The target is the high-potential iron-sulfur protein from Betaproteobacteria.

Target sequence: MPVSRRRFMIIAASVASTTVLSTESRADAPLLPVTDPTAQALGYTEDASKVDKSKFARYQAGQTCANCQLYSGKPGAATGPCATYGGKLVYAKGWCNAYVKKA

Starting binder sequence: PSRRDRRIMRRLRRLLKKAAKAVGSRRKLLRYIRRMKRLALRMSKKNKLYKDMLGPLVSMETQIKMGMMSKKTRRRMARALREMRAALA

Predicted starting complex, target first:
Amino acid sequence: MPVSRRRFMIIAASVASTTVLSTESRADAPLLPVTDPTAQALGYTEDASKVDKSKFARYQAGQTCANCQLYSGKPGAATGPCATYGGKLVYAKGWCNAYVKKA
Amino acid sequence: PSRRDRRIMRRLRRLLKKAAKAVGSRRKLLRYIRRMKRLALRMSKKNKLYKDMLGPLVSMETQIKMGMMSKKTRRRMARALREMRAALA
């Protein structure tokens, strides 16, 4: 491979990382659709207060994406990325059966 | 349940036992969890118990991929895997 291609890729990755990560990387991820097969299998809901406790024995009041270890949204944000769904955005007030309390 | 379903259940119970003993090895643990997740997903349309297992298995897979393998986390995973195995009794 020519040196210019490797240098160009490194430069492009650095610029993209600096610009996207510092300002907008989370805003560009798609919102997790409630029709997503994985979301349905895990009982994802956009509002944890609407979780059917009889269907999800692990659910406890107070559990939300906002306090889940797998969620990486900023405090106060309405949505944020969730590692369970490959970084797709989930509602901070939502819940799913993959919930893990933050350490 | 059919003979095939009983065979899958026994296989899943064996995998859960092996996984609980393998929490000290990220590579082995992840391999067992992925196998169990696939089996539980296939059986989830037929039985709520397998559907209820998907969340914890996906959670463990995600935590392992994020590098969450502290001694405390590994002990919690082992306990959860043993509890899932007991539920398949």

All structures and binding outcomes described here are computational predictions, and none has been measured.

## Candidate 1: G55H

G55H, in helix 3 of the starting binder, is predicted to impair binding severely. The glycine lies in glancing contact with target L42, N97 and A98, and with histidine the binder can no longer be placed reliably. There is probably too little room here for a ring. The starting design remains the template, the best design so far and the basis for the next mutation.

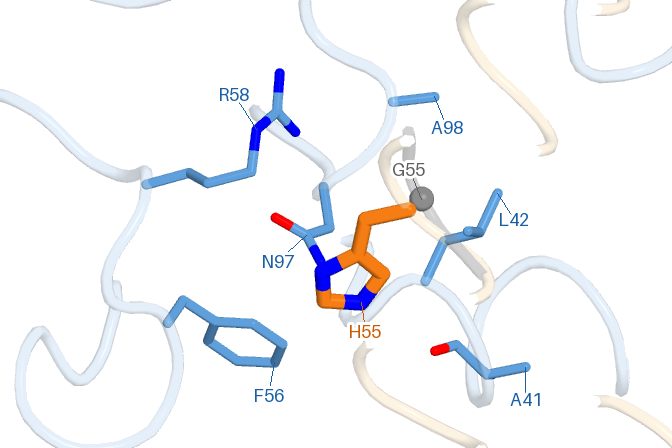
G55H laid onto the template's pose, with the old residue in gray, the new one in orange and target residues, including L42, N97 and A98, in blue. Each close-up shows one of several predicted models, with close polar atoms joined by dashes; a bond that most other predictions lack is treated as absent in the text.

## Candidate 2: D52N and M68W

Combining D52N in helix 3 with M68W in the following loop leaves predicted affinity about the same. Binder D52 only grazes target K55 and N97, whereas N52 hydrogen-bonds to the backbone of target A57. W68 keeps methionine's contact with target Q69 and also reaches L70.

Elsewhere, binder K48 gains a hydrogen bond to the backbone of target S54, while binder T62 loses its packing against target L70. Gains and losses may cancel, but the effects of the two mutations cannot be separated. Neither is kept.

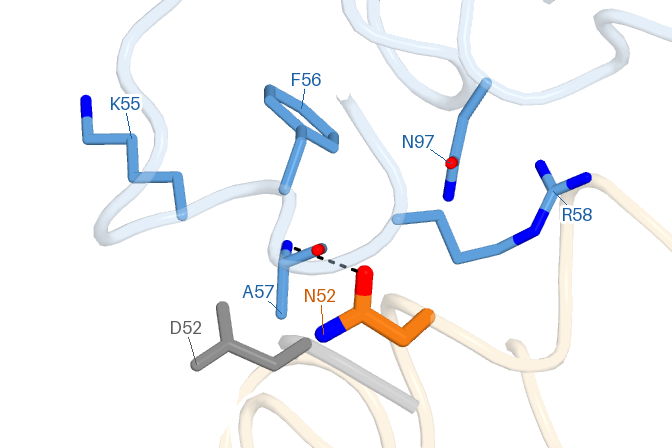
D52N beside target K55, A57 and N97.

## Candidate 3: Q63W

Predicted affinity decreases with Q63W in helix 3. The glutamine rests against target V100, while the tryptophan variant has no dependable binding arrangement. A nonpolar neighbor might seem to invite a large ring, but this one may be too bulky and rigid to fit. The template keeps Q63.

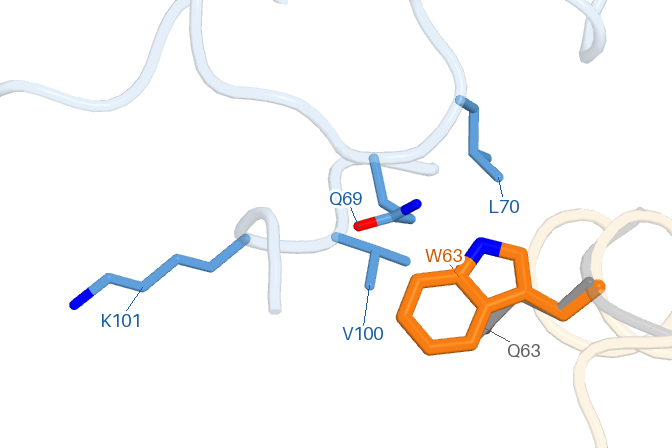
Q63W overlaid on the template's pose, near target Q69, L70 and V100.

## Candidate 4: L54Y

L54Y, also in helix 3, is predicted to boost binding greatly. Leucine sits against target A41, and tyrosine extends that contact to the neighboring L42. Its broad ring plausibly covers more of this nonpolar patch on a target helix. This candidate becomes the template.

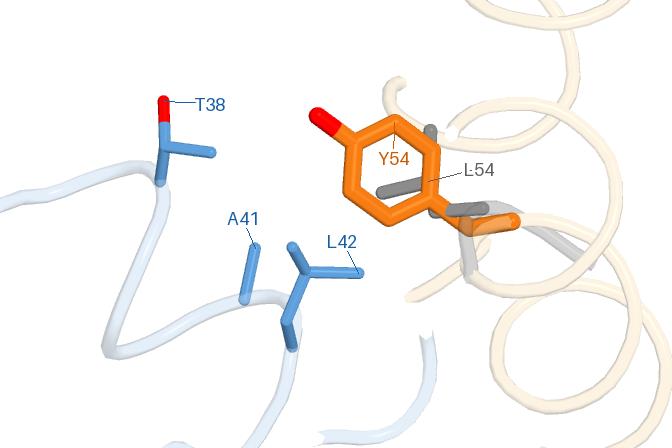
L54Y with target T38, A41 and L42.

## Candidate 5: M68H

The loop mutation M68H is far inferior by the score. Methionine's packing against target Q69 gives way to a hydrogen bond from histidine to the same residue. Polar groups must give up water to pair with each other, so the new bond may not repay the loss of nonpolar contact. M68 stays.

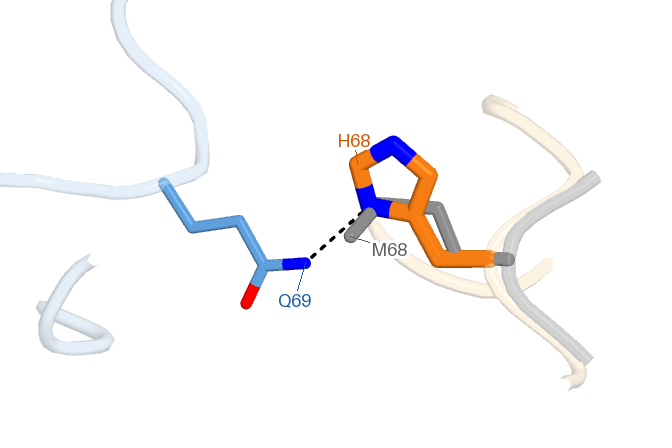
M68H next to target Q69.

## Candidate 6: Y54I

With Y54I, predicted affinity decreases sharply. Where tyrosine covers target A41 and L42, isoleucine only brushes L42. The binder also shifts, and its K48 and K51 lose their packing against target K55 and F56, respectively. A shorter, branched side chain apparently cannot span the patch, so the template retains Y54.

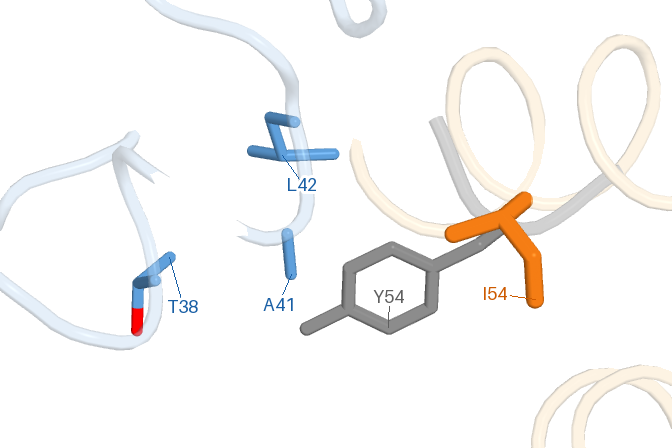
Y54I with target T38, A41 and L42.

## Candidate 7: M68I

M68I is predicted to be harmless, with no clear benefit. Isoleucine preserves the packing against target Q69, and in a shifted pose binder V58 meets target A98 while binder M66 meets target L70. Taken with the tryptophan and histidine variants, this suggests that position 68 accepts various shapes if they are largely nonpolar. The template is unchanged.

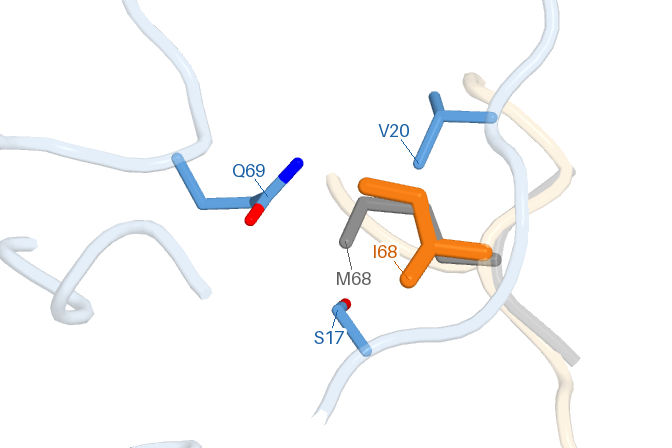
M68I with the old binder laid onto the new pose, showing target S17, V20 and Q69.

## Candidate 8: S59M

In helix 3, S59M is predicted to diminish binding strongly. Serine nestles against target A98. Methionine touches both A98 and V100, but binder Q63 loses its own contact with target V100. The longer side chain seems to crowd out its neighbor one helical turn away, and the mutation is dropped.

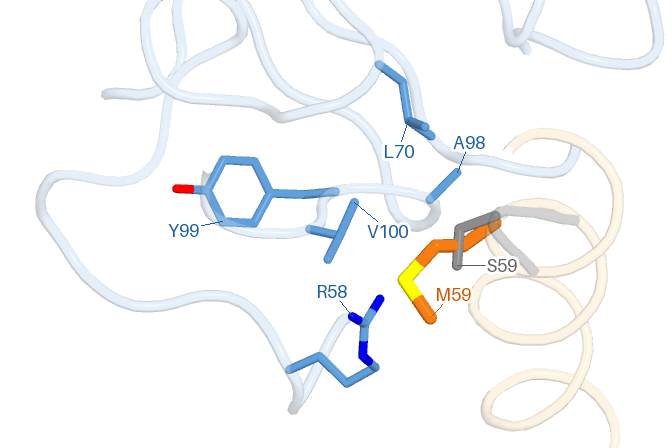
S59M near target A98, Y99 and V100.

## Candidate 9: V58Y

V58Y, in the same helix, is predicted to be very harmful. Valine lies against target L42, and with tyrosine the modelled complex becomes unreliable. The space that holds a compact valine is probably too tight for an aromatic ring. V58 is retained.

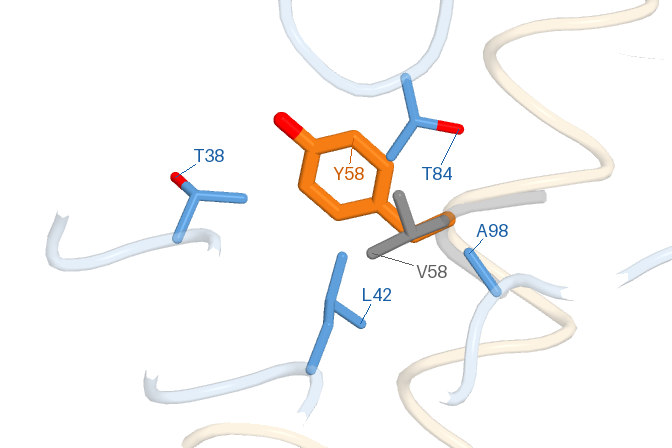
V58Y among target T38, L42, T84 and A98.

## Candidate 10: K51P

K51P, early in helix 3, is predicted to improve binding. Proline keeps lysine's contact with target F56, and its backbone gains a hydrogen bond to target N97. As the pose shifts, binder M66 picks up target L70 and binder K48 loses its packing against target K55.

Proline often disrupts helices but is better tolerated near their start, where its rigid ring may help position the backbone. This candidate, carrying both Y54 and P51, becomes the template.

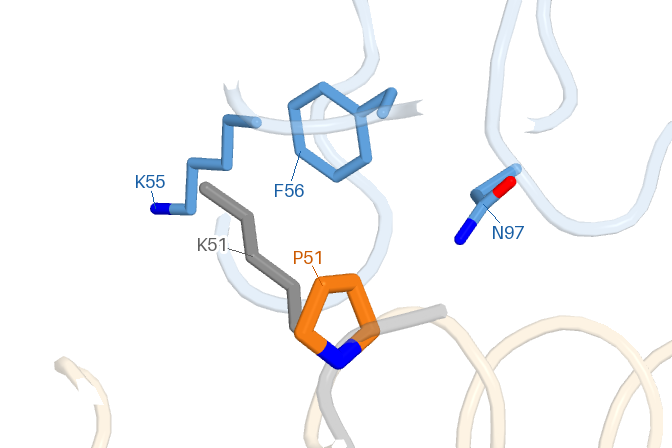
K51P with the old binder laid onto the new pose, beside target K55, F56 and N97.

## Candidate 11: A87D

Predicted affinity is essentially unchanged by A87D in helix 4. Neither alanine nor aspartate makes lasting contact with the target, which may be why the added charge matters little. The mutation is not carried forward.

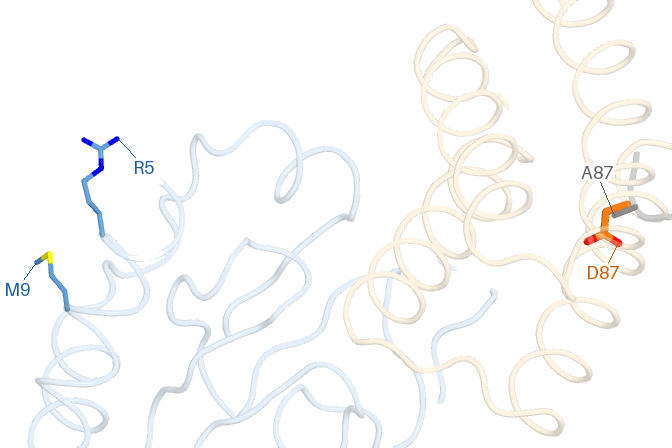
A87D with target R5 and M9.

## Candidate 12: Y50R and K72D

Together, Y50R in helix 3 and K72D in helix 4 are predicted to be helpful. Binder Y50 only skims target A41, R50 has no persistent target contact, and position 72 has none before or after. The contacts do not explain the gain, and neither mutation can be credited alone. Both enter the template.

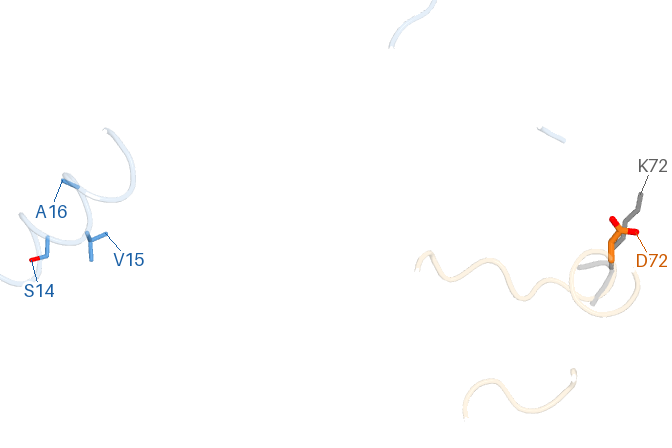
K72D with target S14, V15 and A16.

## Candidate 13: T62S

T62S in helix 3 is about level with the template by the score. Threonine fits against target L70, A83 and T84. Serine, lacking the methyl group, keeps the packing only with L70 but hydrogen-bonds to T84. The polar contact may offset the lost packing, and T62 stays.

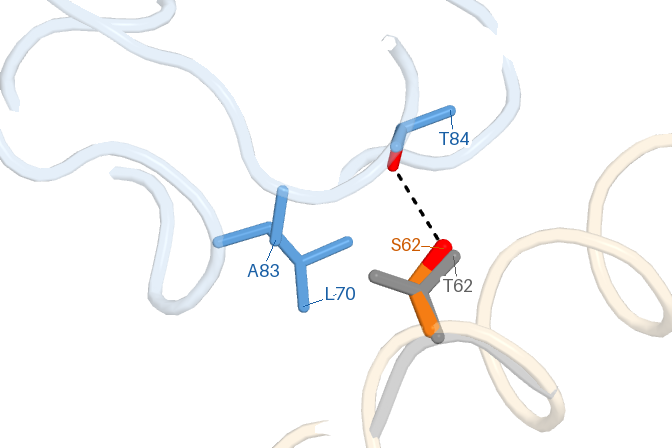
T62S beside target L70, A83 and T84.

## Candidate 14: G55N

G55N is predicted to diminish binding drastically. Glycine lightly contacts target L42, R58, N97 and A98, whereas the asparagine variant yields no trustworthy placement. As with histidine, the likely cause is that the helix passes too close to the target to admit the side chain. The template keeps glycine.

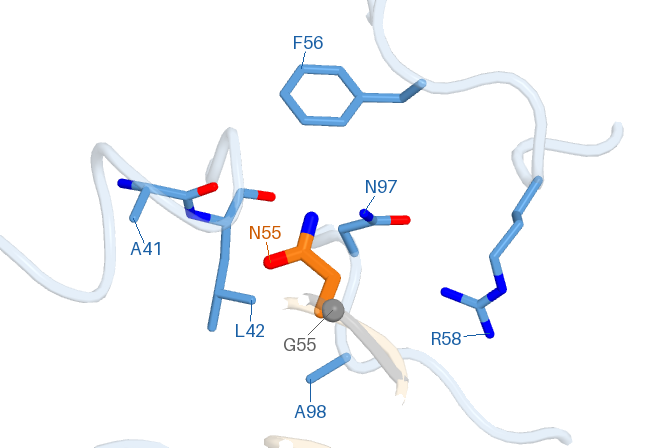
G55N overlaid on the template's pose, among target L42, R58, N97 and A98.

## Candidate 15: V58N

Predicted affinity decreases steeply with V58N. Asparagine still touches target L42, as valine does, so the contacts alone do not account for the loss. Placing a polar amide against leucine is probably costly. Together with V58Y, this suggests that the position needs a side chain both compact and nonpolar, and valine remains.

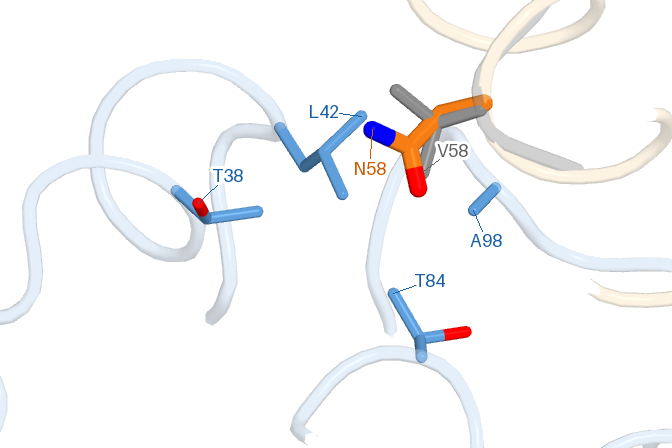
V58N among target T38, L42, T84 and A98.

## Candidate 16: L29A

L29A in helix 2 is predicted to be neutral for binding. The position has no sustained contact with the target as either leucine or alanine, consistent with a site outside the interface. The mutation is not adopted.

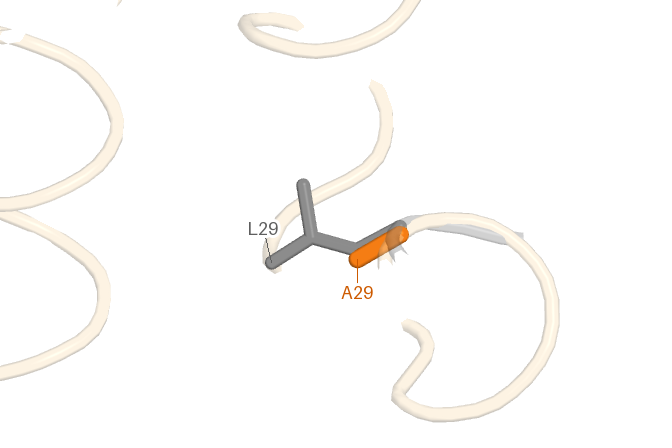
L29A, with no target residue close enough to be drawn.

## The resulting design

The best design overall is candidate 12, which carries Y50R, K51P, L54Y and K72D. It is far superior to the starting binder by the score, and its interface is modelled with confidence.

Final binder sequence: PSRRDRRIMRRLRRLLKKAAKAVGSRRKLLRYIRRMKRLALRMSKKNKLRPDMYGPLVSMETQIKMGMMSKDTRRRMARALREMRAALA

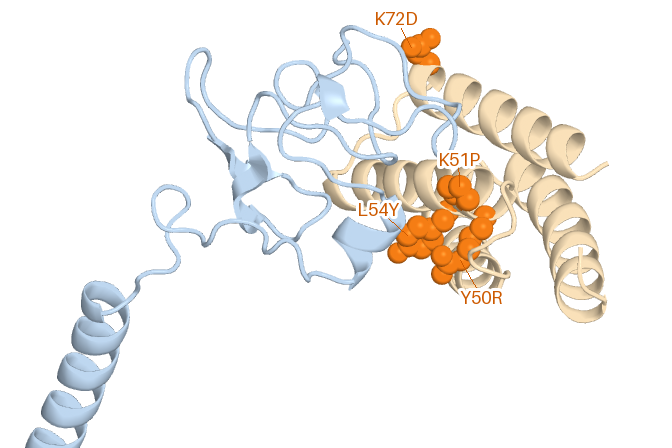
The whole final complex, with the target in pale blue, the binder in pale orange and the side chains that differ from the start as orange spheres.

## What this target wants from a binder

The predictions favor an interface carried by binder helix 3 and the loop after it. Early in the helix, they favor proline at 51, which meets target F56 and bonds through its backbone to target N97. At binder position 54, a tyrosine spanning target A41 and L42 does much better than leucine or isoleucine.

The middle of the helix appears to need small residues: glycine at 55, a compact nonpolar valine at 58 against target L42, and serine at 59, which hydrogen-bonds to the backbone of target A98. Further along, threonine or serine serves at 62 beside target L70 and T84, and glutamine is preferred to tryptophan at 63 against target V100. Binder position 68 favors nonpolar packing against target Q69, as methionine or isoleucine provides. Binder P56 contacts target R58, and binder M66 contacts target L70 and A83, but alternatives to these are untested. The binder's R50 and D72 are favored as a pair, for no evident structural reason.

The predictions argue against added bulk at binder positions 55, 58, 59 and 63, and against polar replacements such as asparagine at 58 or histidine at 68, even when the new side chain offers an extra contact or hydrogen bond.